Engineer: The target is ferrous iron transport protein A from Eubacteriales, and the binder is a 124-residue nanobody. Where on the target does it sit?

Analyst: On a surface where helices meet strands. All the structures and binding outcomes here come from computation, and none from measurement.

Engineer: The target sequence is: MMPLTVAGVGVASTIKKIGGKEETRKFLENLGFVVGGTVTVVSEIGGNMIVNVKDSRVAIGKDMANKIMV

The starting nanobody is: AVQLQASGGGFVQPGGSLRLSCAASGFTSSLYAMGWFRQAPGKEREFVSYINIALGATYYADSVKGRFTISRDNSKNTVYLQMNSLRAEDTATYYCAKMDAIGLPTDPSNYPYWGQGTQVTVSS

Folding the sequences together gives this model.
């Protein structure tokens, strides 16, 4: 199990756990980051990552991405 | 430069409705989110609502759930806050803000860009 921030670019991963406080977990789950869901890192730019989740691309900050365990 | 223009504030009686708009410009990416915050005199700025533009996902403060609805028109880079069943405690200056990458929506420090406020006054 590793945070999304260290997953390889282009590698589809299954979300195993959402870390952080309850507010953070509920927020990420509301956006579509759910246990059993798939996420792929598309690119990394500075302190942000571009990821594909639920067939959509989104920009996510590395602090938030560190809460997503794959 | 990123510019945010908030509008639609005004005076309304309790139980009334208003629709706020926030027009955004000065960028080309659709990978962003918009938030609404409000501040009443003598109080701290508080989170109201959030929408992720790419996902269409929304998030609300508990105090406004069921009464306020955030929506978007991506063709105009504009978000709206429909405020229904307004109460005196909703009286505040309302600010829109833009976030480039997903961070916790309730923390104002995650929003590098802010519009000028629009006043909402709910009074008998």
């Amino acid at each position: 199990m590793m945070p999304l921030t260290v997953a390889g670019v282009g590698v589809a991963s299954t979300i195993k756990k959402i870390g952080g406080k309850e507010e953070t977990r509920k927020f990420l789950e509301n956006l579509g980051f759910v246990v059993g869901g798939t996420v792929t890192v598309v690119s990394e730019i500075g302190g942000n990552m571009i990821v594909n989740v639920k067939d959509s691309r989104v920009a996510i900050g590395k602090d938030m991405a560190n809460k997503i365990m794959v | 430069a990123v510019q945010l223009q908030a509008s639609g504030g005004g005076f309304v009686q309790p139980g009334g409705s208003l629709r706020l708009s926030c027009a955004a410009s000065g960028f080309t990416s659709s990978l962003y989110a918009m938030g609404w915050f409000r501040q009443a005199p003598g109080k701290e700025r508080e989170f109201v609502s959030y929408i992720n533009i790419a996902l269409g996902a929304t998030y609300y403060a508990d105090s406004v759930k069921g009464r306020f609805t955030i929506s978007r028109d991506n063709s105009k880079n504009t978000v709206y806050l429909q405020m229904n069943s307004l109460r005196a405690e909703d009286t505040a200056t309302y600010y829109c803000a833009k976030m480039d990458a997903i961070g916790l929506p309730t923390d104002p420090s995650n929003y590098p860009y802010w519009g000028q406020g629009t006043q909402v006054t709910v009074s008998s």

Residues are numbered sequentially along each chain, with no antibody numbering scheme. The starting nanobody is our working design. What does Pro105Thr, in CDR3, do to its affinity for the target?

Analyst: Pro105 rests against the target's Phe27. The mutation sharply lowers predicted affinity, and the variant cannot be placed on the target with confidence. Proline's ring probably supplies both a nonpolar surface for Phe27 and a constraint on the loop's shape.

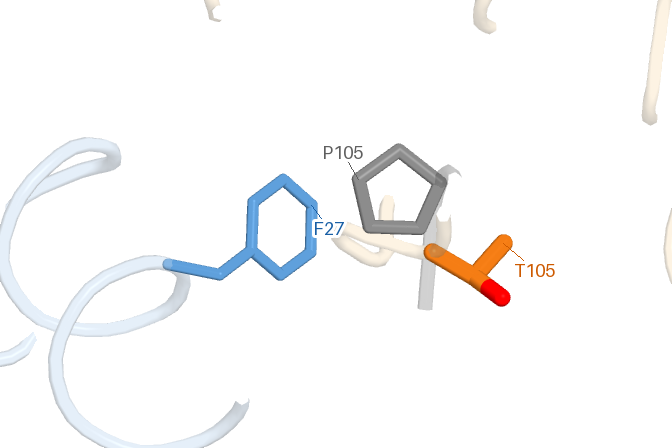
Pro105Thr laid onto the earlier design's pose beside target Phe27, with the old side chain gray, the new one orange and target residues blue. The close-ups each come from a single predicted structure, whose polar contacts are dashed; the text goes by what most predictions agree on, which may be fewer bonds.

Engineer: Describe how the Gly103Arg/Pro105Ser variant binds compared with the working design.

Analyst: In CDR3, Gly103 grazes target Phe27 and Met64, while Pro105 lies against Phe27. The variant is predicted to bind far more weakly. No reliable pose emerges. Losing the proline may be enough to explain that, so arginine cannot be judged separately.

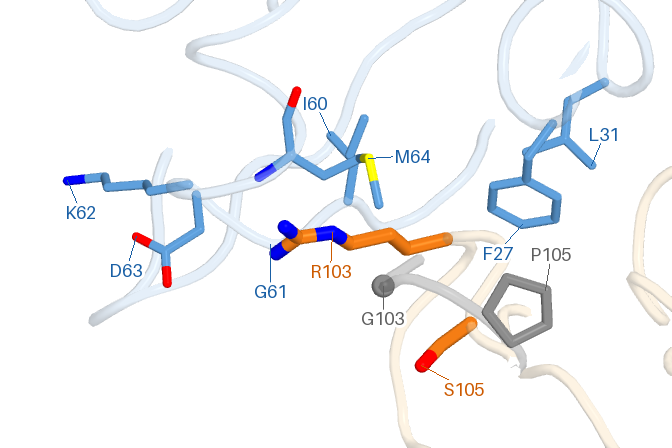
Gly103Arg/Pro105Ser laid onto the earlier design's pose, near target Phe27, Asp63 and Met64.

Engineer: Is binding impaired by Asn52Gly/Thr106Arg?

Analyst: Asn52 in CDR2 brushes target Leu31 and Val58, and Thr106 in CDR3 hydrogen-bonds to target Glu23. Yes, predicted binding is severely impaired, and the pose is uncertain. Glycine may loosen CDR2, or arginine may be too long to replace threonine's close-range bond, despite having a charge that suits glutamate.

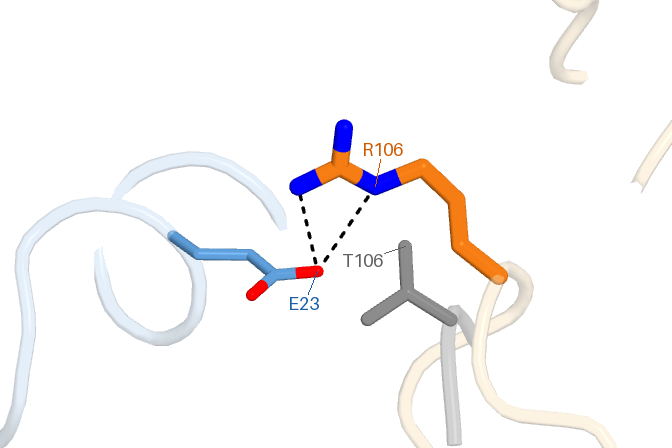
Thr106Arg beside target Glu23.

Engineer: What does Tyr32Ser/Leu55Val do to affinity?

Analyst: Tyr32 in CDR1 has no consistent target contact, while Leu55 in CDR2 nestles against target Leu31 and Val58. The pair greatly lowers computed affinity and leaves no dependable pose. The shorter valine may fall short of that hydrophobic patch, or Tyr32 may support the nanobody's own loops.

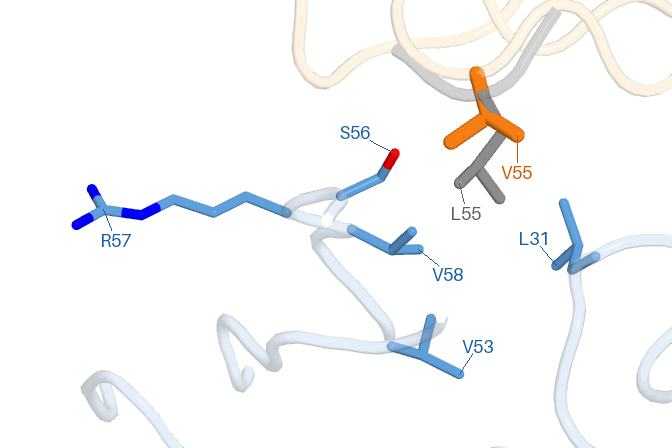
Leu55Val among target residues including Leu31 and Val58.

Engineer: Describe how the Asn52His variant compares with the working design.

Analyst: Asn52 only skims target Leu31 and Val58. The variant is expected to bind about as well as the working design. Histidine settles against Val58, but the nanobody's own Leu31, in CDR1, loses contact with target Ile50. The gain and loss may cancel, and the mutation is not kept.

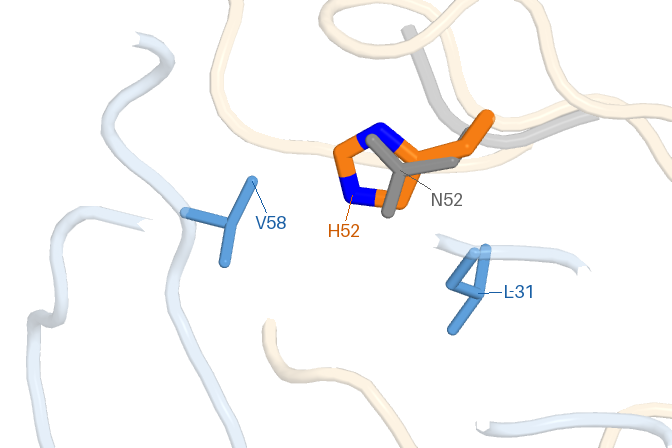
Asn52His with target Leu31 and Val58.

Engineer: Is binding impaired by Tyr50Met?

Analyst: Tyr50, in CDR2, leans on target Phe27. Yes, modelled binding is badly impaired. With no trustworthy pose, the reason is an inference: methionine is hydrophobic, but its flexible chain may be a poor substitute for a broad, rigid ring against phenylalanine.

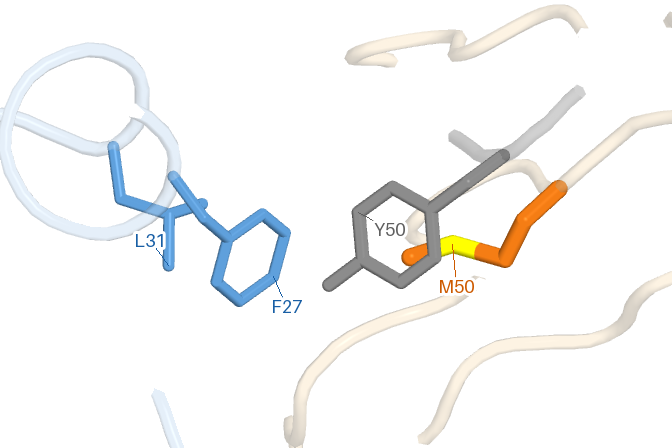
Tyr50Met with target Phe27 and Leu31.

Engineer: What does Ala54Asn do to affinity?

Analyst: Ala54, in CDR2, lightly touches the target strand at Ser56, Arg57 and Val58. The mutation raises predicted affinity, so this variant becomes the working design. Asparagine touches the same residues just as lightly, and the nanobody's Ile102 loses its packing against target Ala59. A polar amide may suit this edge of the site, but the contacts do not explain the gain.

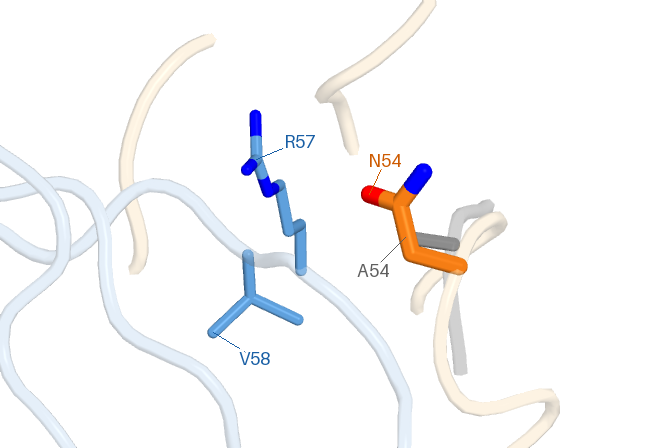
Ala54Asn beside target Arg57 and Val58.

Engineer: Describe how the Asn52His variant binds now that the working design carries Asn54.

Analyst: Asn52 still makes only glancing contact with target Leu31 and Val58. This variant is predicted to bind more weakly, and it is set aside. Histidine again meets Val58, and the nanobody's Asn54 gains a hydrogen bond to the backbone of target Arg57. Neither accounts for the decline: added contacts need not mean a better design.

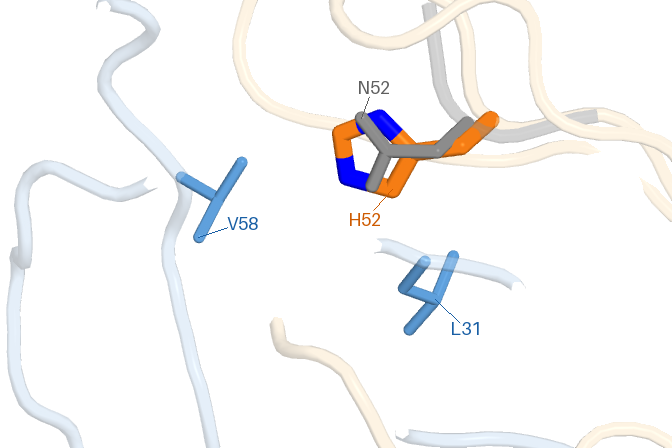
Asn52His next to target Leu31 and Val58.

Engineer: Is binding impaired by Tyr50Trp/Asn54Asp?

Analyst: Tyr50 sits against target Phe27, and Asn54 skirts target Ser56, Arg57 and Val58. Yes, computed binding is impaired. Tryptophan reaches target Leu31 as well as Phe27, aspartate grazes only Arg57, and the nanobody's Ile102 comes away from Val58. The larger ring may disturb neighbouring packing, or aspartate may bring a charge without a firm salt bridge to repay it.

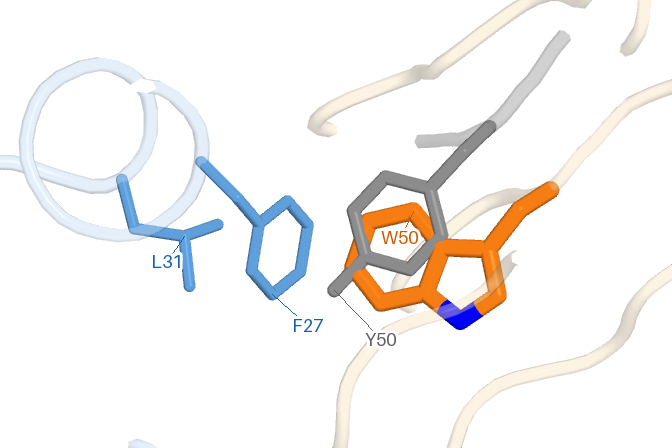
Tyr50Trp with target Phe27 and Leu31.

Engineer: What does Asn54Phe/Leu104Trp do to affinity?

Analyst: Asn54 lies loosely along the target strand, while Leu104 in CDR3 fits against target Glu23, Thr24 and Phe27 on a helix. Together the mutations lower predicted affinity steeply, and the binding geometry is unresolved. Either bulky ring could crowd the interface, and whatever Asn54 contributes is also lost.

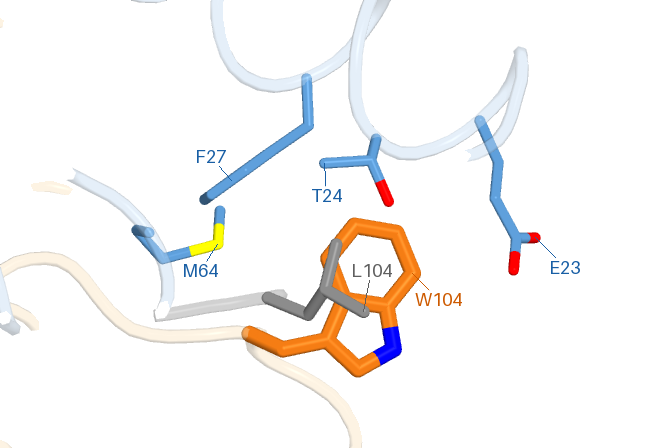
Leu104Trp with target Glu23, Thr24, Phe27 and Met64.

Engineer: Describe how the Ile102Tyr variant binds relative to the working design.

Analyst: Ile102, in CDR3, sits among target Phe27, Leu31, Val58 and Ile60, and its backbone hydrogen-bonds to the backbone of target Ala59 and Gly61. The variant is expected to bind much more weakly. It has no convincing pose. Tyrosine is probably too large and polar-tipped for this hydrophobic pocket, and a misfit could also pull the backbone bonds apart.

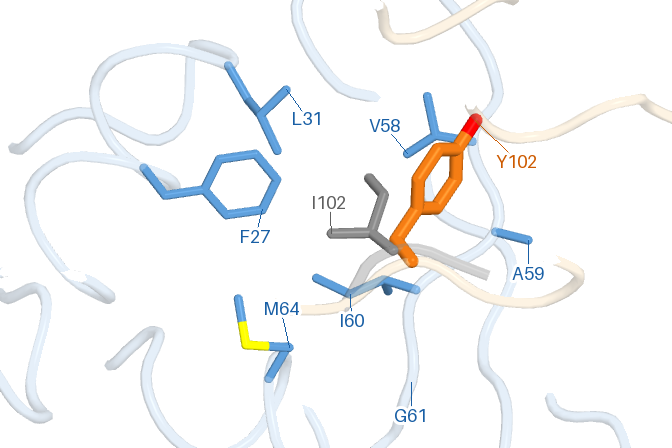
Ile102Tyr laid onto the earlier design's pose, among target residues including Phe27, Leu31, Val58 and Ile60.

Engineer: Is binding impaired by Tyr50Met with Asn54 present?

Analyst: Tyr50 still contacts target Phe27. Yes, predicted binding is again heavily impaired. Methionine keeps the Phe27 contact, and Asn54 bonds to the backbone of target Arg57. However, the nanobody's Ile102 loses its packing with target Leu31 and Ile60, along with its backbone bond to Gly61. This suggests that the tyrosine ring helps seat CDR3.

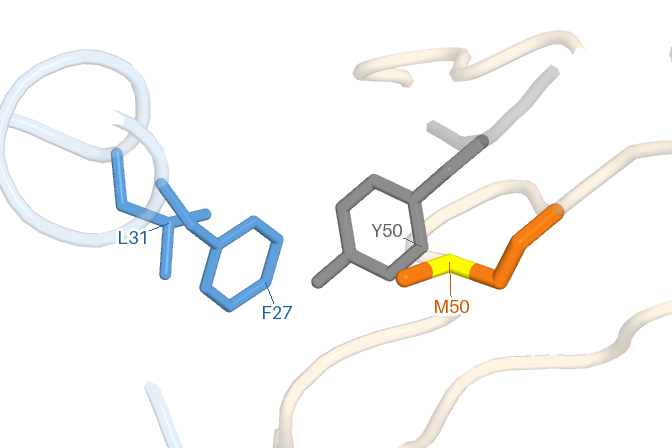
Tyr50Met beside target Phe27 and Leu31.

Engineer: What does Pro105Tyr do to affinity?

Analyst: Pro105 presses against target Phe27. The mutation lowers modelled affinity drastically, leaving the nanobody's placement in doubt. Since an aromatic ring fares poorly here, as the small, polar threonine does, proline's compact shape and backbone constraint are probably what matter.

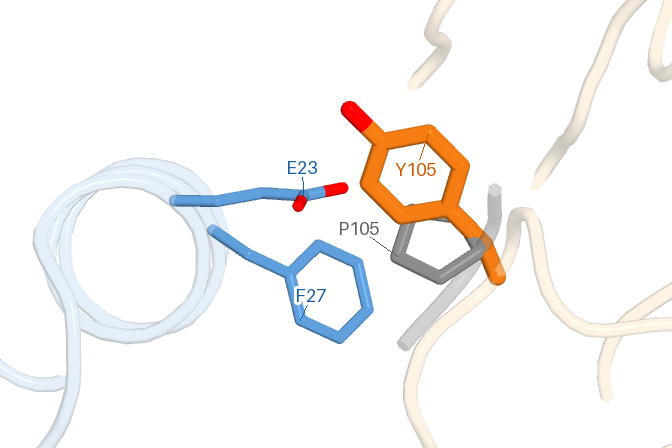
Pro105Tyr with target Glu23 and Phe27.

Engineer: Describe how the Gly103Trp variant compares with the working design.

Analyst: Gly103 has only faint contact with target Phe27 and Met64. The variant is predicted to bind far more weakly, with no well-defined pose. A large, rigid ring may not fit so close to where the nanobody's Ile102 meets the target strand.

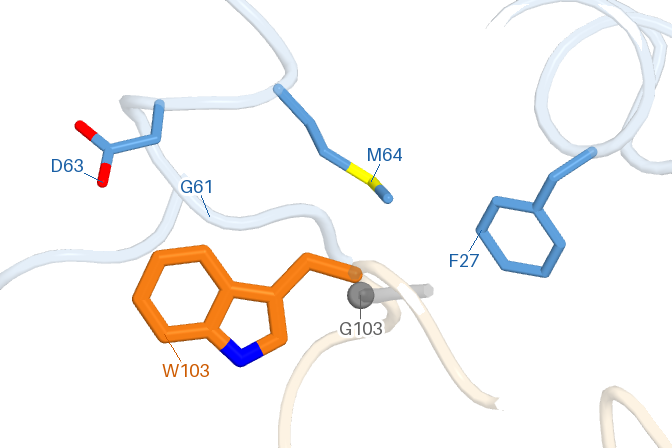
Gly103Trp with target Phe27, Gly61, Asp63 and Met64.

Engineer: Is binding impaired by Tyr50Leu/Ile102Thr?

Analyst: Both original residues touch target Phe27, and Ile102 also reaches target Leu31, Val58 and Ile60. Yes, computed binding is greatly impaired, and no confident complex emerges. Leucine removes the aromatic ring, while threonine offers the hydrophobic pocket a smaller, polar side chain. Either could be responsible.

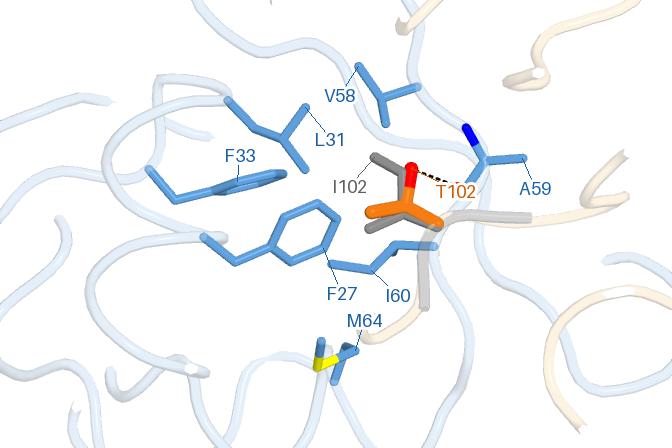
Ile102Thr among target residues including Phe27, Leu31, Val58 and Ile60.

Engineer: What does Thr106Lys do to affinity?

Analyst: Thr106 hydrogen-bonds to target Glu23. The mutation lowers predicted affinity. Lysine hardly reaches Glu23, and the nanobody's Ile102 gains contact with target Phe33 but loses its backbone bond to Gly61. A short, well-placed hydroxyl seems more useful here than a positive charge on a long chain, which also fits the variant containing Thr106Arg.

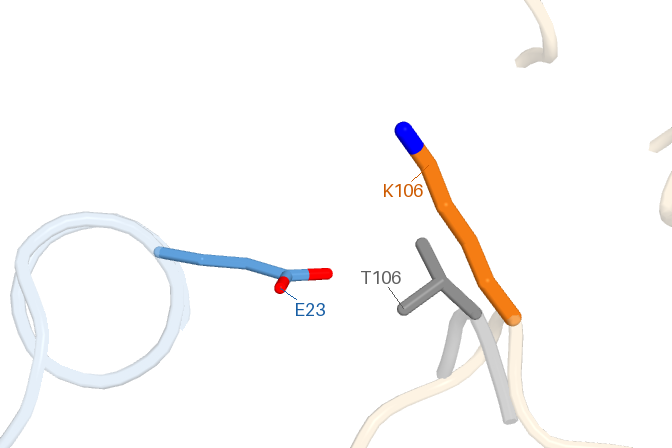
Thr106Lys beside target Glu23.

Engineer: Describe how the Asn52His/Gly103Gln variant binds compared with the working design.

Analyst: Asn52 brushes target Leu31 and Val58, and Gly103 grazes target Phe27 and Met64. The variant is predicted to bind far more tightly and becomes the working design. Histidine rests on Val58, and glutamine hydrogen-bonds to target Asp63. Because Asn52His alone weakens predicted binding in the same background, the gain points to glutamine, though it may depend on having histidine present. Slender and flexible, glutamine can plausibly reach a polar partner where tryptophan cannot fit.

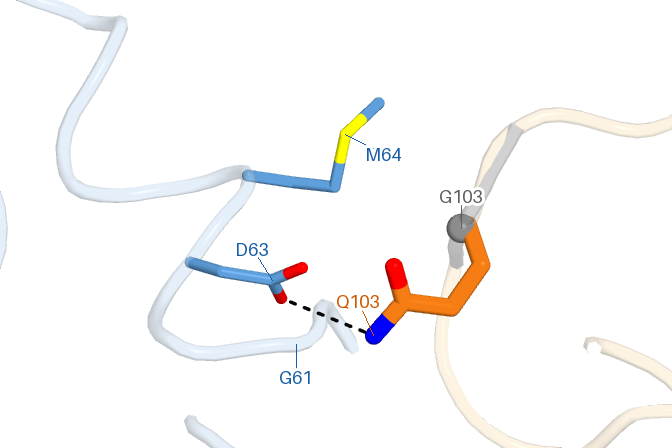
Gly103Gln with target Gly61, Asp63 and Met64.

Engineer: Which design is best overall?

Analyst: The one carrying Asn52His/Ala54Asn/Gly103Gln. It is predicted to bind far more tightly than the starting nanobody, and its interface is modelled with confidence. Its sequence is: AVQLQASGGGFVQPGGSLRLSCAASGFTSSLYAMGWFRQAPGKEREFVSYIHINLGATYYADSVKGRFTISRDNSKNTVYLQMNSLRAEDTATYYCAKMDAIQLPTDPSNYPYWGQGTQVTVSS

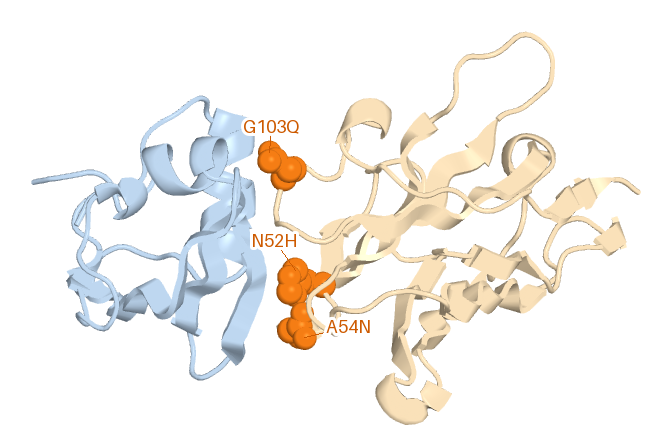
The whole final complex, with the target pale blue, the nanobody pale orange and the side chains changed by Asn52His/Ala54Asn/Gly103Gln as orange spheres.

Engineer: So what does this target want from a binder?

Analyst: The predictions favor closely fitted hydrophobic side chains over target Phe27, Leu31, Val58 and Ile60. The nanobody's Ile102 fills the middle and pairs its backbone with target Ala59 and Gly61, while neighbouring Ala101 lies against target Asn48, Ala59 and Ile60. The aromatic Tyr50, aliphatic Leu104 and rigid Pro105 surround target Phe27. From CDR2, His52, Leu55 and Ala57 together cover target Leu31 and Val58, and CDR1's Leu31 meets target Ile50, Arg57 and Val58.

Around that core, the predictions favor neutral polar side chains: Gln103 for target Asp63, Thr106 for target Glu23, and Asn54 beside the strand. They argue against replacing Pro105, trading Tyr50 for methionine, putting large rings at 102 or 103, and swapping Thr106 for a long, positively charged side chain, even with an acidic target residue nearby.